# Nanobody design against phosphoribosyl-AMP cyclohydrolase

The target is phosphoribosyl-AMP cyclohydrolase from *Geodia barretti*.

Target sequence: MKILSELKYDRDGLVAAVIQDETNNEILMVGYMNTEAIRETLNAGRVCFWSRSRQKLWIKGETSGHTQTVKSIAVDCDGDALLIKG

Starting nanobody, numbered sequentially along the chain: DVQLVESGGGLVQAGGSLGLSCAASGTISSSNIMGWYRQAPGKQREMVATSEGVDKIYYADSAKGRFTISRDNAKNTVYLQMNSLKPEDTAVYYCNYIKPESEYKLKFYWGQGTQVTVSS

Predicted complex (target, then binder):
Amino acid sequence: MKILSELKYDRDGLVAAVIQDETNNEILMVGYMNTEAIRETLNAGRVCFWSRSRQKLWIKGETSGHTQTVKSIAVDCDGDALLIKG
Amino acid sequence: DVQLVESGGGLVQAGGSLGLSCAASGTISSSNIMGWYRQAPGKQREMVATSEGVDKIYYADSAKGRFTISRDNAKNTVYLQMNSLKPEDTAVYYCNYIKPESEYKLKFYWGQGTQVTVSS
């Protein structure tokens, strides 16, 4: 996907991801994604973050079964953050 | 502007087979990603299989060797052949289509789902 090839990752290889409710625009979460987390989000259709402290992927709500189903992904104009509506 | 309609779900005995289909209507591209996901009661929605065009196919570990995704681009349809079904395959199965809406935005379309129930 061309949209994702121009992201500006920080020095740890991460971009900020803001998760917003698609119906009311409330901010649900802010997290970080590396390239693997972004690919998993695209392929799995649910929001997947990277945890610096655990050094692994994680999915909000995976224990409760209330994961965020992705409705859209947008890149901010500076290319250093993602807005994901779910 | 894209609608996805799943069909083929139903009740089947363990060890049996079931074929799902998902027909897409509206403006779609055969090079974009379509796929199958499932959600069992009390569980998170998970990928089962995805296809980017005809040559980039991915399976979840739980599906490998038992399920086959295929795509008929002339009909804008993606299929999931499920063999050797187990009770743990019981779930609502959803079709997905990912469309580039602009150079900066991807939009995800989801079907309404089709129930698959595998009895022991």

All structures and binding changes here are computed predictions, not measurements.

## 1. I33→P / T50→Q

The nanobody's I33 (CDR1) and T50 (CDR2) each only graze target N43. With proline and glutamine there, predicted binding is essentially unchanged, and the starting design stays.

P33 has no lasting contact, while Q50 brushes target L42 and N43. Exchanging such marginal contacts probably changes little.

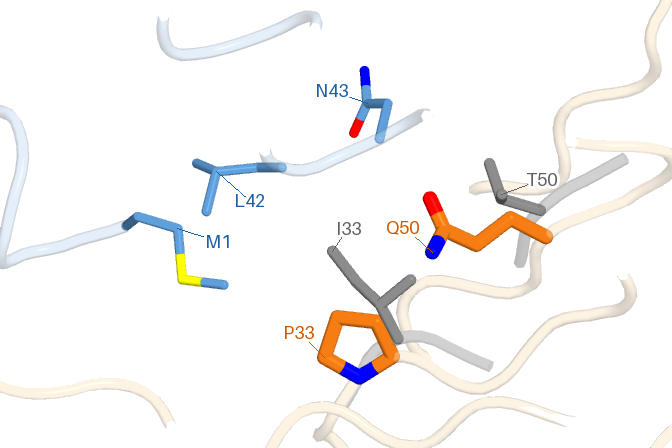
T50→Q and I33→P near target M1, L42 and N43, with old side chains gray, new ones orange and target residues blue. Only one of the repeated predictions is pictured each time, with dashes for its possible hydrogen bonds; the text follows the consensus of the predictions, so the two can differ.

## 2. I98→K / L106→N

Both mutations are in CDR3. I98 rests against target L42, while L106 contacts target M1 and I3 and forms a backbone hydrogen bond with target strand residue I73. The pair is computed to be unfavorable and is dropped.

No reliable binding arrangement emerges. Placing a charge and an amide against hydrophobic side chains is a likely cause, though their effects cannot be separated.

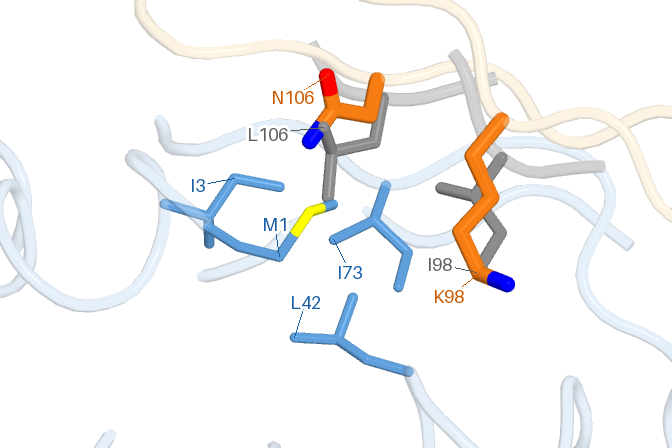
L106→N and I98→K beside target M1, I3, L42 and I73.

## 3. T50→N / L106→V

Asparagine replaces T50, at the fringe of target N43, and valine replaces L106, which lies against target M1 and I3. This design is predicted to bind more weakly, so the starting sequence remains.

Its placement on the target is uncertain. Valine is hydrophobic but shorter than leucine, so reach may matter at 106, although N50 could also contribute.

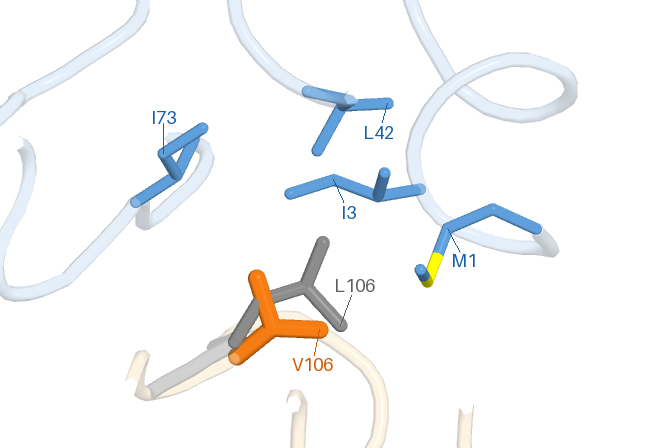
L106→V with target M1, I3, L42 and I73.

## 4. E103→W / L106→D

In CDR3, E103 lightly touches target I3, and L106 sits against target M1 and I3. Substituting tryptophan and aspartate is computed to be unfavorable, and neither is kept.

The complex cannot be modelled with confidence. Burying a carboxylate is usually costly, and the repeated setbacks suggest that leucine's size and nonpolar character suit 106. Each came with a second mutation, however.

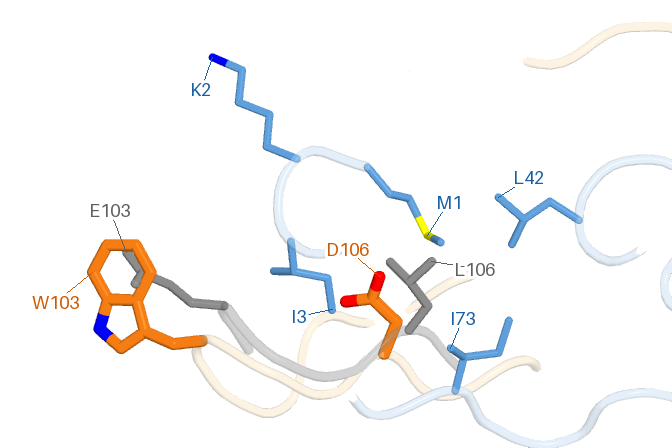
L106→D and E103→W near target M1, K2, I3, L42 and I73.

## 5. N32→I / Y104→R

N32 in CDR1 has no stable contact, and Y104 in CDR3 holds target V75 through a backbone hydrogen bond alone. With isoleucine and arginine, the nanobody is predicted to bind more tightly and becomes the best design so far.

I32 meets target M1. R104 keeps the backbone bond and also lies against target V75 and C77. Both side chains now cover target surface, so either may account for the gain.

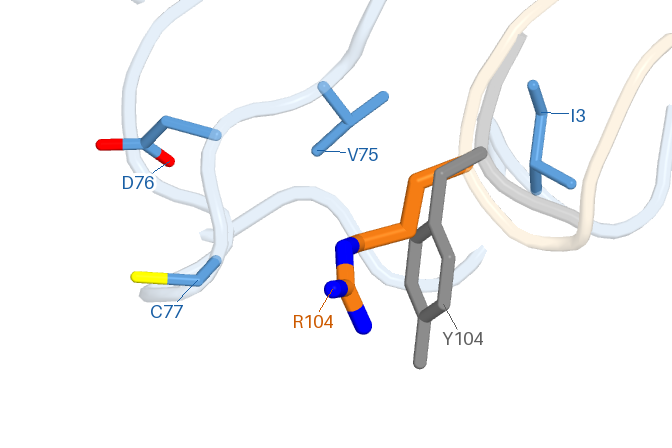
Y104→R with target I3, V75, D76 and C77.

## 6. S102→T

This mutation adds a methyl group to S102, a CDR3 residue with no persistent target contact. It is computed to be neutral, and design 5 remains the best design so far.

T102 makes no lasting contact either, so the methyl presumably has nothing to act on.

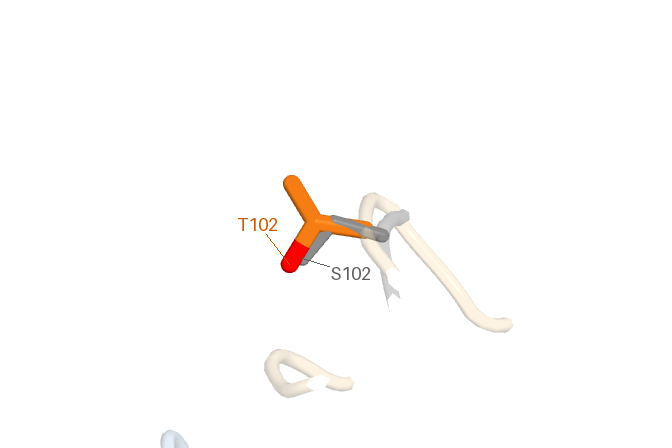
S102→T, with no target residue close enough to be drawn.

## 7. E52→P / V54→P

Prolines replace E52 and V54 in CDR2, neither of which consistently touches the target. The design is predicted to bind much more weakly and is discarded.

No dependable complex is found, and lost contacts do not explain why. Proline restricts the backbone and removes its amide hydrogen, so these mutations may distort the nanobody itself.

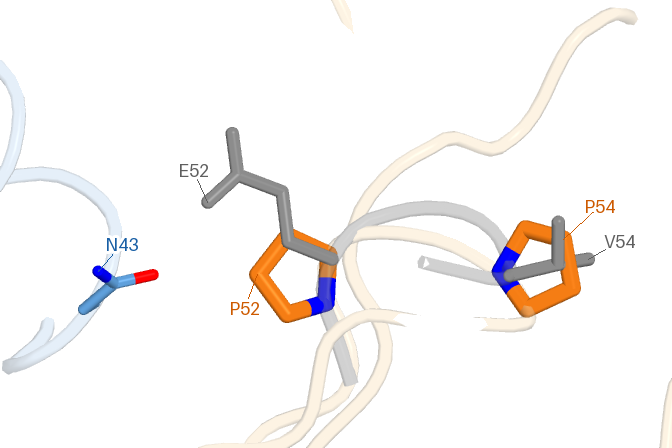
E52→P and V54→P near target N43, with the variant laid onto the earlier design's pose.

## 8. I33→L / Y58→N / E103→P

In the best design so far, I33 contacts target M1, Y58 in CDR2 skims target R39 and N43, and E103 grazes target I3. The combination is computed to be favorable, and all three mutations carry forward.

L33 lies against target N43, N58 just reaches that residue, and P103 brushes target E6. Nanobody L106 loses contact with target M1. These shifts offer no clear explanation, though P103 might stiffen CDR3 or help by removing a negative charge near target E6.

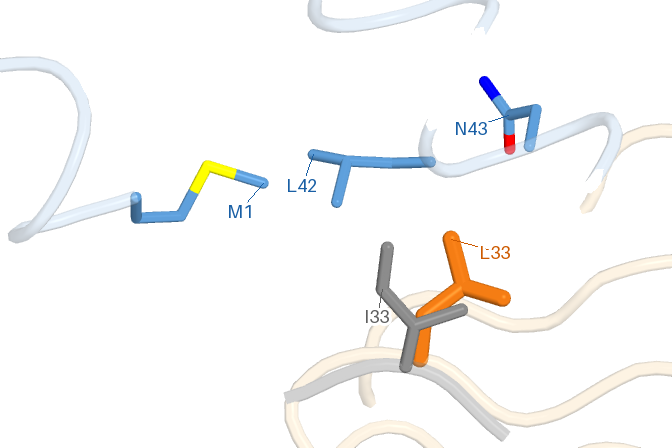
I33→L among target M1, L42 and N43.

## 9. S31→I / F108→W

S31 in CDR1 has no regular contact. F108 in CDR3 nestles among target L42, V70, K71 and I73 and hydrogen-bonds to the K71 backbone. Together, the mutations are computed to be strongly unfavorable, leaving design 8 in place.

I31 stays clear of the target. W108 retains phenylalanine's contacts and adds target S72, but nanobody L33 loses target N43, and framework R45 loses target T69 and its backbone bond to target R46. The larger ring may displace the nanobody, costing more than it adds.

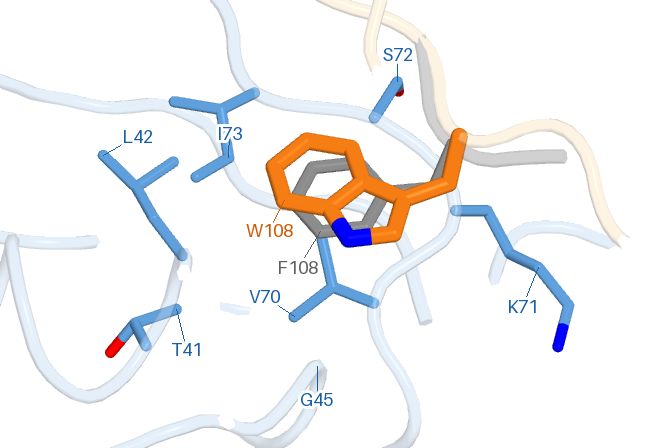
F108→W surrounded by target T41, L42, G45, V70, K71, S72 and I73.

## 10. R104→H / F108→V

Besides contacting target V75 and C77, R104 now forms a salt bridge with target E6 and hydrogen bonds to the target backbone at D76 and C77. F108 occupies the hydrophobic site between target L42 and I73. With histidine and valine, the nanobody is predicted to bind more weakly, and design 8 stands.

H104 keeps only the backbone bond to target V75. V108 still holds target V70 and K71 but loses L42 and I73, and nanobody R45 leaves target T69. Both replacements are probably too short, and histidine is also mostly uncharged.

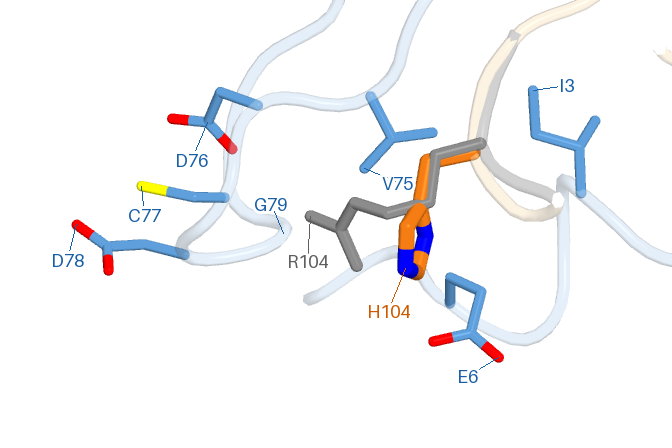
R104→H with target I3, E6, V75, D76, C77, D78 and G79.

## 11. N58→S / R104→Y / F108→W

N58 barely reaches target N43, R104 links target E6 to the V75–C77 stretch, and F108 sits against target L42, V70, K71 and I73. The triple mutant is predicted to bind far more weakly and is set aside.

S58 has no steady contact, Y104 retains just its backbone bond to target V75, and W108 again adds target S72. Nanobody L106 gains target M1 and L4, but L33, R45 and W110 lose target N43, T69 and G45, respectively. Losing arginine's interactions and crowding position 108 plausibly both contribute.

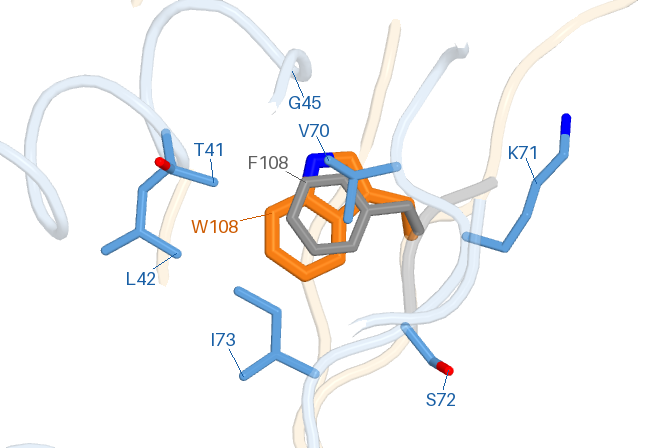
F108→W amid target T41, L42, G45, V70, K71, S72 and I73.

## 12. L106→W / F108→E

L106 contacts target I3, F108 fills the site beside target L42, and their backbones bond to target I73 and K71. Changing both is computed to be highly unfavorable, so design 8 is retained.

The nanobody has no reliable placement. Tryptophan may be too bulky at 106, while glutamate would bring charge into a hydrophobic site. Either could disrupt pairing with the target strand.

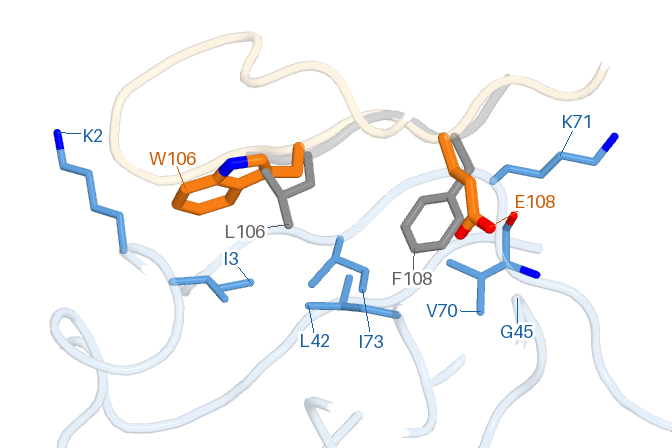
F108→E and L106→W near target K2, I3, L42, G45, V70, K71 and I73.

## 13. K107→Q

K107, between those two CDR3 residues, makes only glancing contact with target K71 and S72. With glutamine, the nanobody is predicted to bind more tightly, making this the best design so far.

Q107 hydrogen-bonds to the backbone of target K71. The gain belongs to this single mutation and probably reflects that bond, perhaps helped by removing a positive charge beside the target lysine.

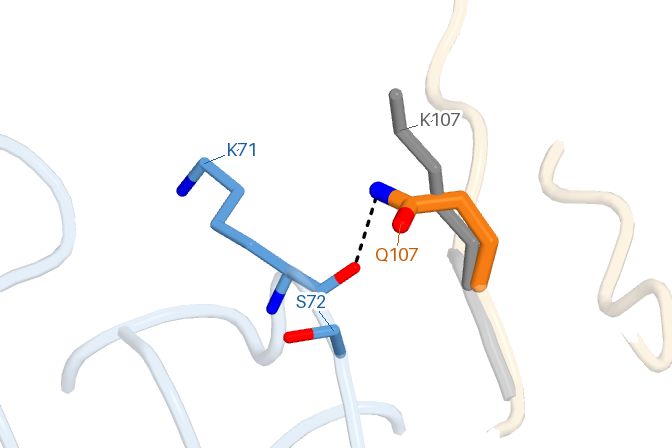
K107→Q next to target K71 and S72.

## 14. S31→I / P100→E

Neither S31 in CDR1 nor P100 in CDR3 has a lasting contact at this stage. Isoleucine and glutamate together are computed to be favorable, and both join the best design so far.

E100 lies against target K2, forming a salt bridge and a hydrogen bond to its backbone. Nanobody P103 settles against target K2 and E6 and gains a backbone bond with target I3, while nanobody K105 leaves target A74. I31 still has no steady contact, making E100 the likelier contributor. Its presence here also points toward W108 as the problem in design 9.

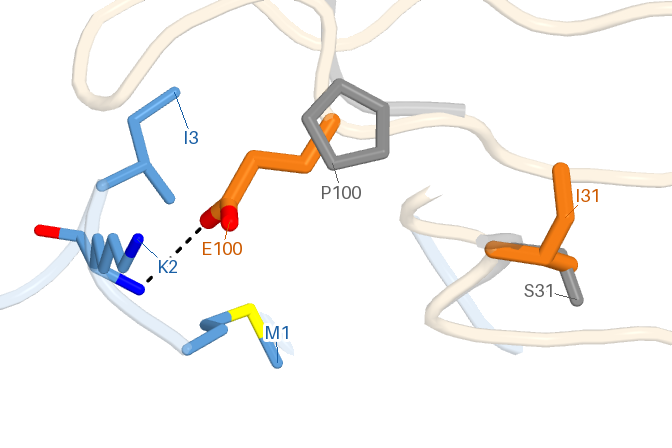
P100→E and S31→I with target M1, K2 and I3.

## 15. T50→D / R104→N

T50 now touches and hydrogen-bonds to target N43, while R104 pairs with target E6 and bonds to the target backbone from V75 to C77. This design is predicted to bind much more weakly, so design 14 stays.

D50 loses its hold, and N104 bonds only to target V75. Nanobody I98 and L106 gain target M1 and K105 regains target A74, but I98 loses target L42 and R45 loses target T69. Like histidine and tyrosine, asparagine apparently cannot replace arginine's charge and reach, though D50 may share the cost.

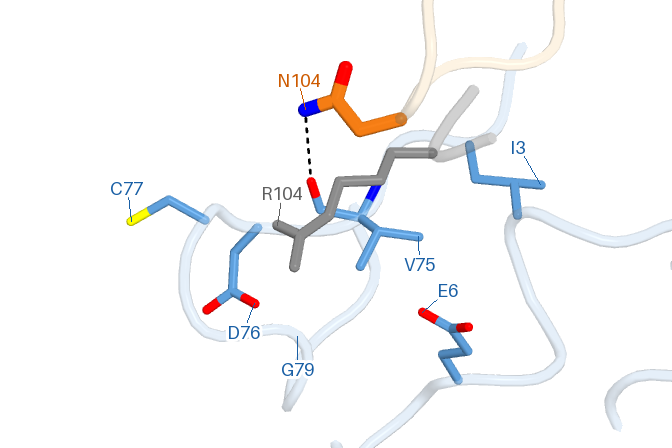
R104→N with target I3, E6, V75, D76, C77 and G79.

## 16. I98→L / E100→P / P103→V

I98 rests on target L42, E100 pairs with target K2, and P103 contacts target K2, I3 and E6. These CDR3 mutations are computed to be very unfavorable and are not kept.

L98 only grazes target L42, and P100 and V103 have no stable contacts. Nanobody T50 also loses its hydrogen bond to target N43, and small gains elsewhere do not appear to compensate. CDR3 probably loses its grip on the target's N-terminal helix, but no mutation is isolated.

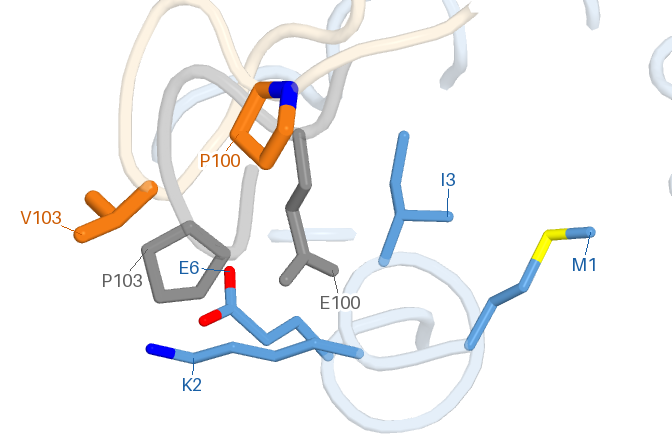
P103→V and E100→P near target M1, K2, I3 and E6.

## What the predictions favor for this target

Design 14 is the best overall, with a confidently modelled interface, and is predicted to bind far more tightly than the start. It carries S31→I / N32→I / I33→L / Y58→N / P100→E / E103→P / Y104→R / K107→Q.

Final sequence: DVQLVESGGGLVQAGGSLGLSCAASGTISSIILMGWYRQAPGKQREMVATSEGVDKINYADSAKGRFTISRDNAKNTVYLQMNSLKPEDTAVYYCNYIKEESPRKLQFYWGQGTQVTVSS

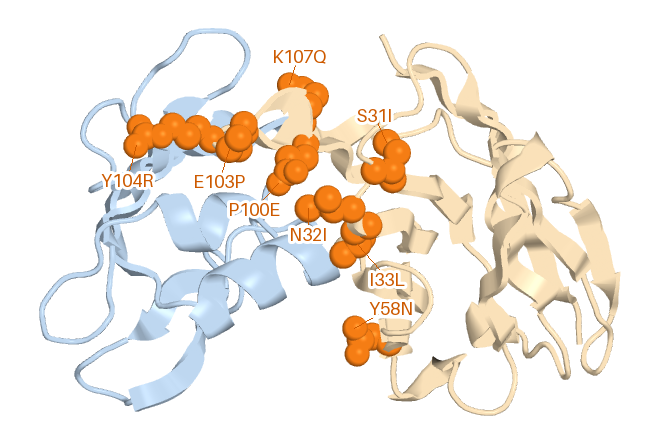
The whole final complex, with the target pale blue, the nanobody pale orange and side chains that differ from the start as orange spheres.

The predictions favor a CDR3 that pairs with the target strand, with backbone bonds from nanobody 104, 106 and 108 to target V75, I73 and K71. Leucine at 106, phenylalanine at 108 and isoleucine at 98 cover the hydrophobic surface around target L42.

Around this core, they favor complementary polar groups: arginine at 104 for target E6 and the D76–C77 backbone, glutamate at 100 for target K2, and glutamine at 107 for the target K71 backbone. P103 fits against the target's N-terminal helix, and hydrophobic I32 and L33 meet target M1 and L42. Nanobody T50 and framework Y37, Q44, R45 and W110 support the interface at target N43–R46 and G65–V70.

The predictions argue against smaller, bulkier or polar residues at 106 and 108, giving up arginine at 104, and paired prolines at 52 and 54. Apart from Q107, these preferences are inferred from mutations made in combination.